Q: The target is dihydroneopterin aldolase from Rhodospirillales, possibly just one domain of it: MFAGIMPSDTAPYRILVRDLVVAASIGAYAHEHHARQRVRVNVTLDATVDPAQPEDSLRRVISYGDIVEGTRALAAGRHFNLAETLAEHIAALSLADPRAIRVTVRVEKLDVFPEAVVGVEIERRRVPA

The starting binder is a nanobody, numbered sequentially along its chain: QVQLQESGGGLVQAGESLRLSCAASGGTSGLIYMGWFRQAPGKEREFVASIIPRFGLTYAMDFVKGRFTISRDNSKNTLYLQMNSLKPEDTAVYYCAASSGFINVEPAEEWSYWGQGTQVTVSS

Predicted complex (target, then binder):
Amino acid sequence: MFAGIMPSDTAPYRILVRDLVVAASIGAYAHEHHARQRVRVNVTLDATVDPAQPEDSLRRVISYGDIVEGTRALAAGRHFNLAETLAEHIAALSLADPRAIRVTVRVEKLDVFPEAVVGVEIERRRVPA
Amino acid sequence: QVQLQESGGGLVQAGESLRLSCAASGGTSGLIYMGWFRQAPGKEREFVASIIPRFGLTYAMDFVKGRFTISRDNSKNTLYLQMNSLKPEDTAVYYCAASSGFINVEPAEEWSYWGQGTQVTVSS
């Protein structure tokens, strides 16, 4: 191992969930309460590693699988009137680990217009204790 | 395979509190949702609240919001429903439920595993 390499700052790495498509119950109109729509989710999470954990260990990093599975469970499980509400929950899920710094969440409704994709994008930072 | 057993039901006065427990055993690591339903006499099973146990994410119906709290003890595989400010209309058999699939949590027919139920009776 290269013993002389130390990060000068705690440089973040970035966790990506790209183009996750889920069937969700979403939207404020009555017809949207009875039919699921395709929703595309993108998550970009800036985080630090846990330096106390061994090299090449799952515990060293935040699990993108957890973000995928949590997003699928949120989107499938209940109705959301607003795409922003779903995005806020995904952001909160992504920021739960103390190593999380900042997350960008985009939620797009794919079935609203045949000629356009619409949605929201939010950015949230973990608030330190 | 997954077995659920409720406890903690009983007779209470309106305004009082009660805590239901659901002990889960047998292959619980694959569960995506756990939840509580209730069934009043002559009525269908009604969704009360759910949790995504891996992430602690909860969802509850408006009729209990602020009064009932769902939670989970990961170390003991136990789901709880804390019921405060109980009303006579909360009288029902309360059922614990679980699912290993990605489902809509509100329809009872979506859920795969069920407990036997525990009676809650709230008198005026």
């Amino acid at each position: 191992m290269f013993a002389g390499i130390m990060p000068s700052d705690t440089a973040p790495y970035r966790i990506l969930v790209r183009d996750l498509v889920v069937a969700a119950s979403i939207g404020a109109y009555a017809h949207e309460h009875h039919a699921r729509q395709r929703v595309r989710v993108n998550v970009t999470l800036d985080a630090t590693v846990d330096p106390a954990q061994p090299e090449d260990s799952l515990r060293r990093v935040i699990s993108y699988g957890d973000i995928v599975e949590g997003t699928r469970a949120l989107a499938a499980g209940r109705h959301f009137n607003l795409a922003e509400t779903l995005a806020e929950h995904i952001a909160a899920l992504s920021l739960a680990d103390p190593r999380a710094i900042r997350v960008t969440v985009r939620v797009e409704k794919l079935d609203v217009f045949p000629e356009a994709v619409v949605g929201v994008e939010i950015e949230r930072r973990r608030v330190p204790a | 395979q997954v077995q659920l057993q409720e406890s903690g039901g009983g007779l209470v006065q309106a305004g009082e509190s009660l805590r239901l427990s659901c002990a889960a055993s047998g292959g619980t690591s694959g569960l995506i949702y756990m939840g509580w339903f209730r069934q009043a006499p002559g009525k269908e099973r009604e969704f009360v609240a759910s949790i995504i146990p891996r992430f602690g994410l909860t969802y509850a119906m408006d009729f209990v919001k602020g009064r009932f709290t769902i939670s989970r003890d990961n170390s003991k595989n136990t789901l709880y429903l804390q019921m405060n400010s109980l009303k006579p209309e909360d009288t029902a058999v309360y059922y614990c439920a679980a699912s290993s699939g990605f489902i809509n949590v509100e329809p009872a027919e979506e859920w795969s595993y069920w407990g036997q139920g525990t009676q809650v009776t709230v008198s005026s």

Where do they meet?

A: Mainly along a target helix and the following loop. In the binder's CDR1, Tyr33 lies against target Ala73 and Gly77 and hydrogen-bonds to the Ala73 backbone. In CDR2, Arg54 forms salt bridges with target Asp66 and Glu69, while Ile52, Phe55, Leu57 and Tyr59 cover a stretch from Asp66 to Arg78. CDR3 adds Phe102 and Val105, the latter bonding backbone to backbone with target Gly77. All structures and binding effects here are computed, not measured.

Q: Describe the change in predicted affinity from F102Y/P107K.

A: Predicted affinity rises, and this becomes the template, the best design so far. Tyr102 rests on target Arg72 and Ala73 as phenylalanine did, and CDR3 position 107 makes no lasting contact either way. The contacts don't explain the gain.

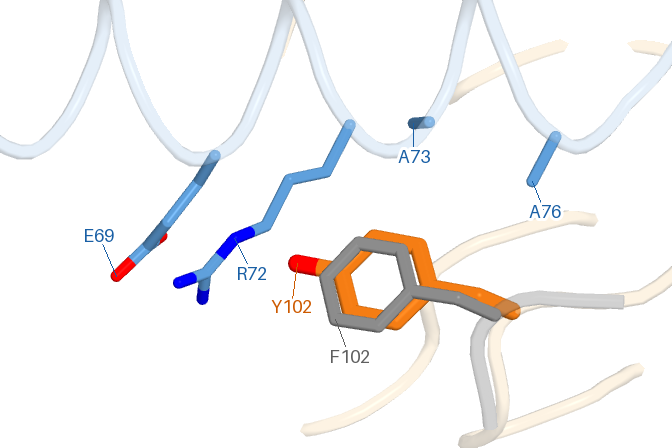
F102Y beside target Glu69, Arg72, Ala73 and Ala76, with the old side chain gray, the new one orange and target residues blue. Only one of the repeated predictions is pictured each time, with dashes for its possible hydrogen bonds; the text follows the consensus of the predictions, so the two can differ.

Q: Does I32K/T58K improve or worsen modelled binding?

A: It worsens it. CDR1 position 32 goes from grazing target Ala73 to grazing Glu69, without a salt bridge, and CDR2 position 58 stays clear of the target. Such marginal contacts leave the cause open.

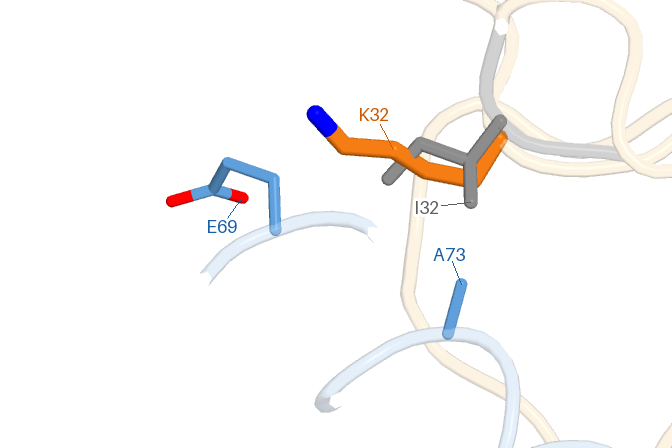
I32K with target Glu69 and Ala73.

Q: Is the predicted effect of R54W/Y59K/Y102L positive, negative or null?

A: Strongly negative, with no reliable placement of the binder. Tryptophan cannot keep the salt bridge to target Asp66, lysine would bring positive charge near target Arg78, and leucine removes the ring on target Arg72 and Ala73. Any of these could contribute.

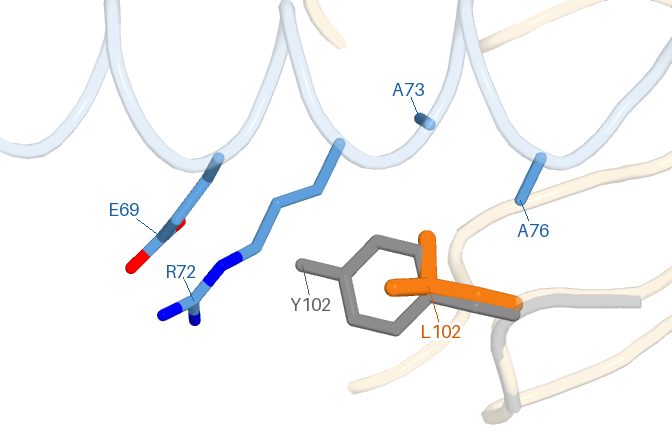
Y102L, superimposed on the template's pose, with target Glu69, Arg72, Ala73 and Ala76.

Q: True or false: Y33D/I52D is predicted to bind less tightly than the template.

A: True, much less tightly, and its position on the target is uncertain. Tyr33 and Ile52 covered target Ala73, Leu74 and Gly77. Burying carboxylates against that nonpolar patch probably costs hydration with little in return.

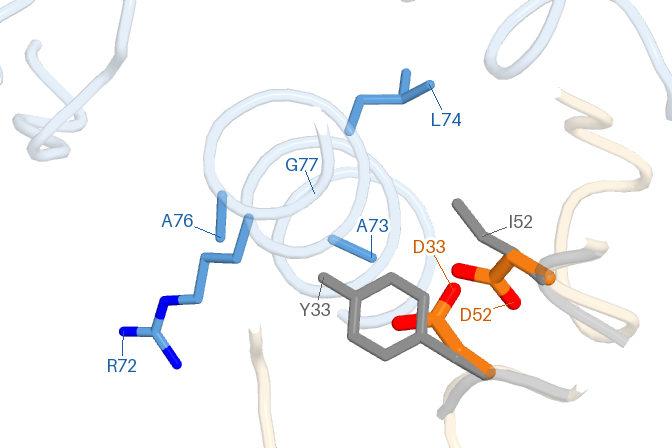
Y33D/I52D, overlaid on the template's pose, with target Ala73, Leu74 and Gly77.

Q: Does I32V/R54K/F55L give stronger predicted binding than the template?

A: No, it weakens. Val32 still only brushes target Ala73. Lys54 pairs with both Asp66 and Glu69, where the template's arginine reaches just Asp66. Leu55, however, keeps target Asp66 and Leu93 while losing Glu69 and Gly70, making the missing ring the likeliest cause.

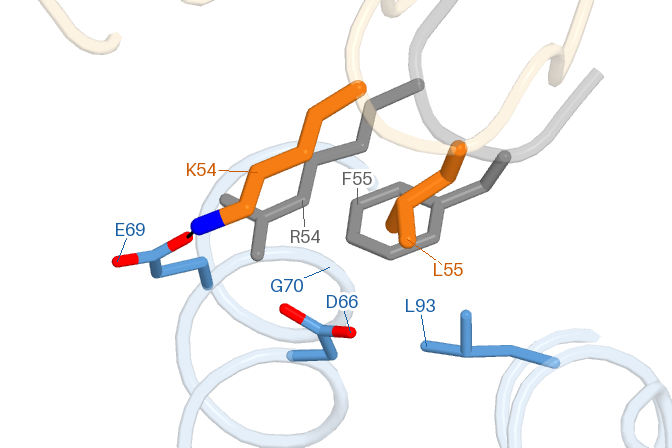
F55L and R54K with target Asp66, Glu69, Gly70 and Leu93.

Q: How does predicted affinity change with Y102W/V105L?

A: It falls sharply. Trp102 still meets target Arg72 and Ala73, and Leu105 keeps both the packing and the backbone bond with target Gly77. Extra bulk may fit poorly, but the contacts show no reason for the drop.

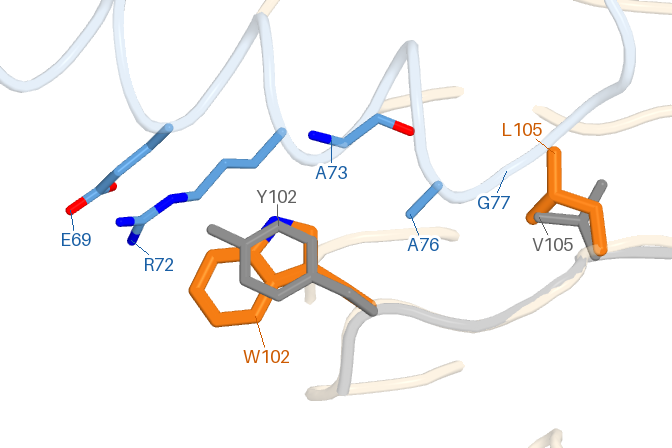
Y102W/V105L with target Arg72, Ala73 and Gly77.

Q: Can you tell me whether Y33D/R54K/G101E helps or harms computed binding?

A: It harms it greatly. Asp33 loses the tyrosine's hydrogen bond and its packing on target Ala73 and Gly77. Lys54 bridges to target Asp66 and Glu69, and CDR3 position 101 remains out of contact, so suspicion falls mainly on Asp33.

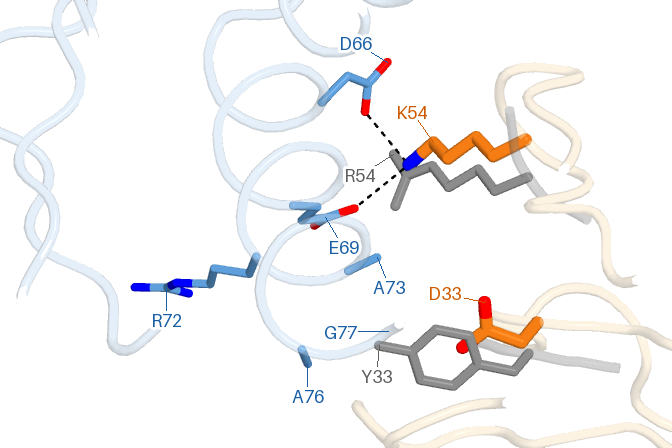
R54K and Y33D with target Asp66, Glu69, Ala73 and Gly77.

Q: Is the effect of L57Y/Y59H on predicted affinity positive, negative or null?

A: About null, so the template stays. Tyr57 keeps target Leu74 and adds packing and a hydrogen bond with His89, while His59 replaces tyrosine against target Arg78. Either the new bond is worth little or the substitutions offset each other.

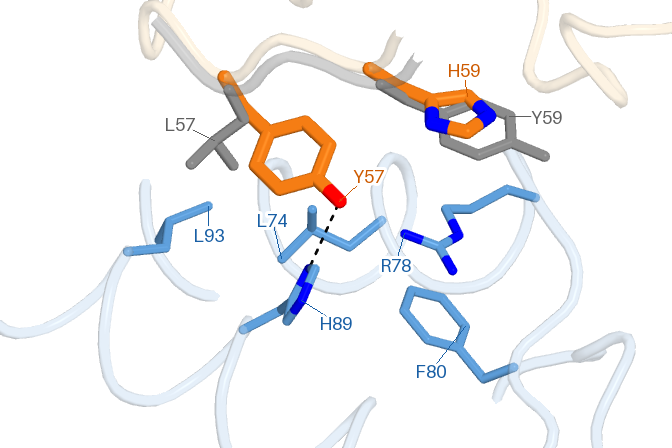
L57Y/Y59H with target Leu74, Arg78 and His89.

Q: True or false: R54K/L57I has weaker modelled binding than the template.

A: False; it is tighter, and both substitutions carry forward. Lys54 adds target Glu69 to the Asp66 salt bridge, and Ile57 lies on target Leu74 as leucine did. Engaging both acids plausibly helps, though the earlier lysine designs suggest it cannot offset losses elsewhere.

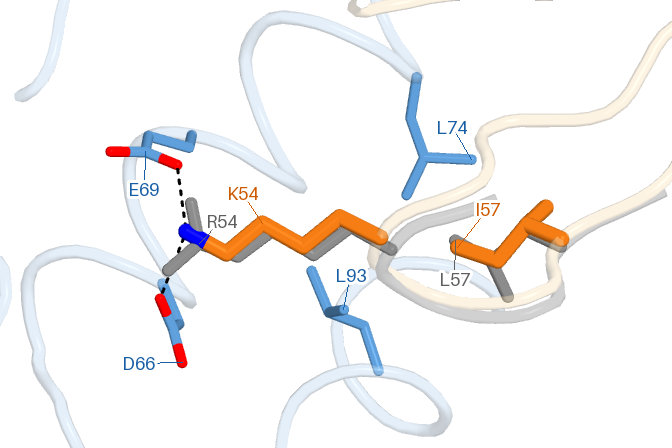
R54K/L57I with target Asp66, Glu69, Leu74 and Leu93.

Q: Is Y33T/F55Y expected to bind more strongly than this template?

A: No, far more weakly, and no trustworthy complex emerges. Threonine is probably too short to replace tyrosine over target Ala73 and Gly77. Tyr55 adds a hydroxyl to a ring that may already fit snugly by target Gly70 and Leu93. Their effects cannot be separated.

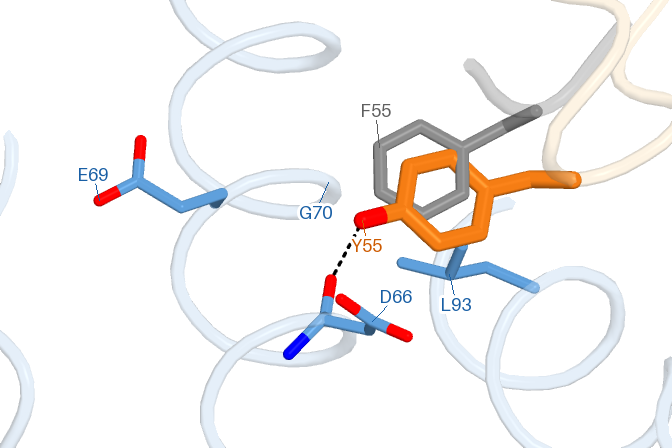
F55Y with target Asp66, Glu69, Gly70 and Leu93.

Q: Describe what Y33D/I57L/K107P does to predicted affinity.

A: It drops steeply, leaving the binding arrangement unresolved. Leu57 and Pro107 merely restore starting residues, so the main suspect is again aspartate replacing the ring on target Ala73 and Gly77.

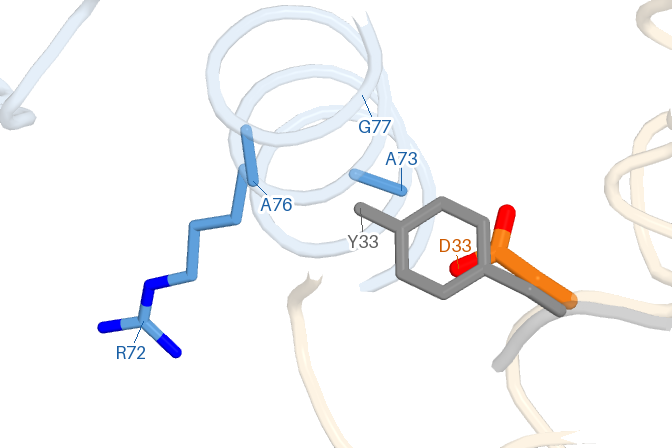
Y33D with target Arg72, Ala73, Ala76 and Gly77.

Q: Does I52M/F55I improve or worsen predicted binding?

A: It worsens it substantially. Met52 touches target Leu74 as well as Ala73, but Ile55 retains only target Leu93, giving up Asp66, Glu69 and Gly70. As with leucine, an aliphatic chain seems unable to cover the helix like a flat ring.

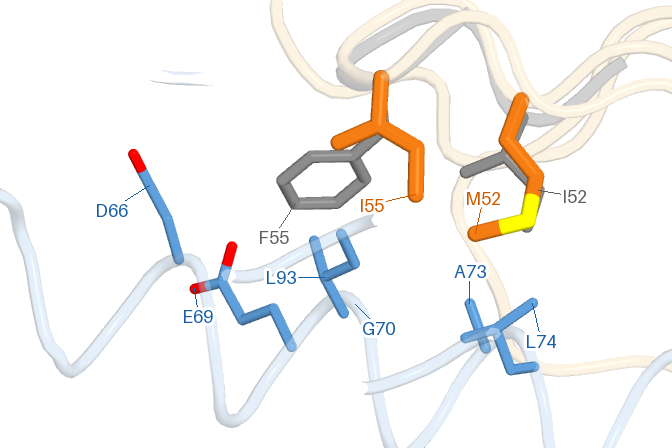
F55I and I52M with target Asp66, Glu69, Gly70, Ala73, Leu74 and Leu93.

Q: Is the computed effect of Y33W/I103T positive, negative or null?

A: Heavily negative. Trp33 still covers target Ala73 and Gly77 but loses the hydrogen bond, while CDR3 position 103 remains peripheral. Binder Ile52 also shifts from target Ala73 to Leu74, and Phe55 leaves Glu69. An aromatic ring alone may not suffice at position 33.

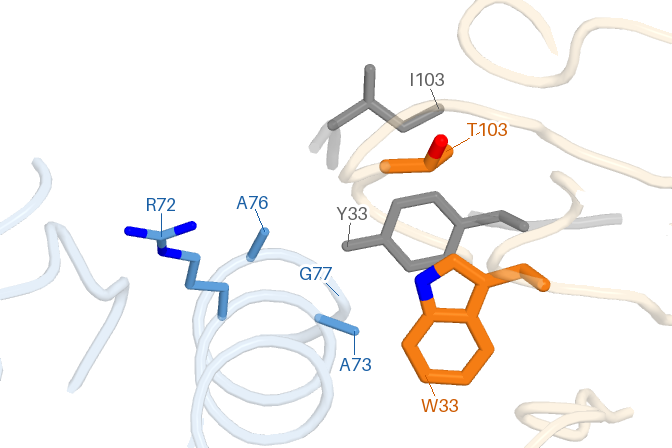
Y33W/I103T with target Arg72, Ala73, Ala76 and Gly77.

Q: True or false: P53V/N104M/W111Y is predicted to bind less tightly than the template.

A: False; it binds more tightly in the model and becomes the template. In CDR3, Asn104 only skimmed the target, whereas Met104 lies against target Arg36 and Arg78, perhaps using their nonpolar stems. Binder Ile52 also gains target Leu74. Positions 53 and 111 make no lasting contact before or after, but could contribute indirectly.

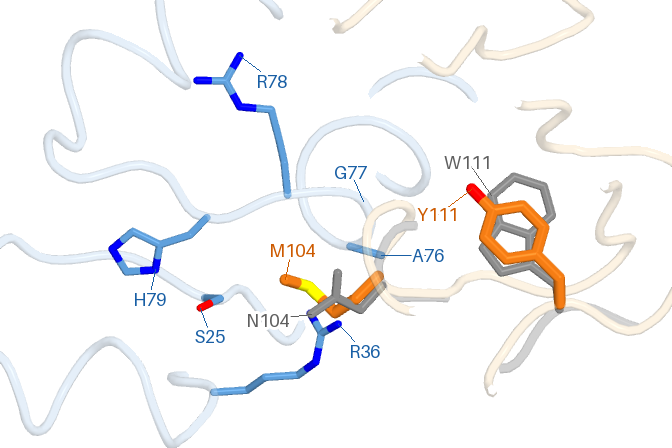
N104M and W111Y with target Ser25, Arg36, Arg78 and His79.

Q: Does Y59S/Y102D bring about stronger modelled binding?

A: No, it weakens greatly. Ser59 hardly reaches target Arg78, where tyrosine packed. Of the template tyrosine's target partners, Asp102 keeps Ala76 but loses Arg72 and Ala73. Both arginines appear better served by rings than by these short side chains.

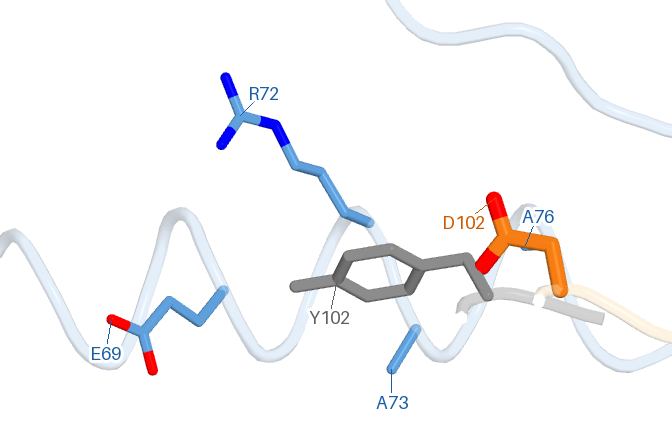
Y102D with target Glu69, Arg72, Ala73 and Ala76.

Q: What happens to predicted affinity with I32N/Y102S?

A: It falls a long way, and the binder cannot be placed with confidence. Ile32 only grazed target Ala73, so losing the Tyr102 ring over target Arg72, Ala73 and Ala76 is the likelier cause.

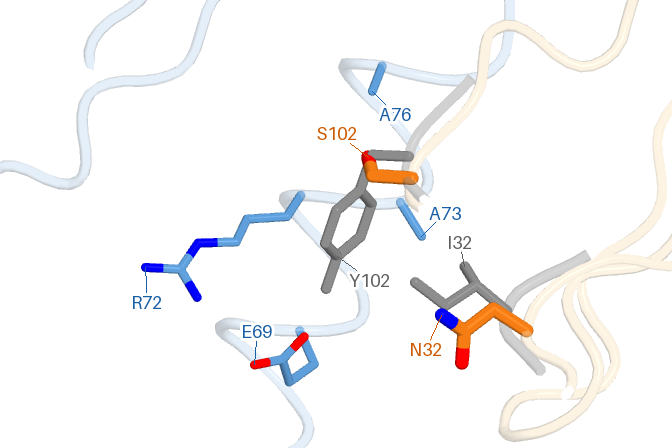
Y102S and I32N with target Glu69, Arg72, Ala73 and Ala76.

Q: Which design is best overall?

A: The one carrying P53V/R54K/L57I/F102Y/N104M/P107K/W111Y. It has a confidently modelled interface and is predicted to bind far better than the start: QVQLQESGGGLVQAGESLRLSCAASGGTSGLIYMGWFRQAPGKEREFVASIIVKFGITYAMDFVKGRFTISRDNSKNTLYLQMNSLKPEDTAVYYCAASSGYIMVEKAEEYSYWGQGTQVTVSS

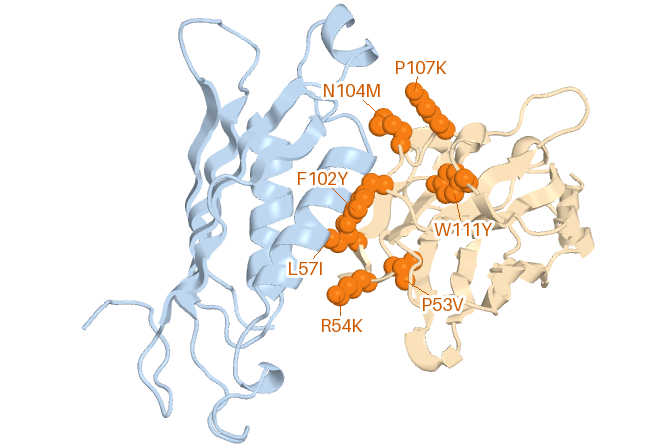
The final complex, with the target pale blue, the binder pale orange and side chains that differ from the start as orange spheres.

Q: What does this target want from a binder?

A: The predictions favor close, largely nonpolar coverage of the helix, with a positive charge at its acidic end. That means binder Tyr33 bonding to the Ala73 backbone, Phe55 across target Gly70 and Leu93, and Tyr102 over target Arg72, Ala73 and Ala76, with Lys54 pairing with target Asp66 and Glu69.

Around these, they favor binder Ile52 and Ile57 on target Leu74, a ring at 59 against target Arg78, Met104 along target Arg36 and Arg78, and Val105 holding the backbone bond to target Gly77.

They argue against acids facing the nonpolar patch, and against replacing the rings at 33, 55 and 102 with either smaller or bulkier side chains. Because every design changes several residues at once, these preferences for individual positions remain inferences.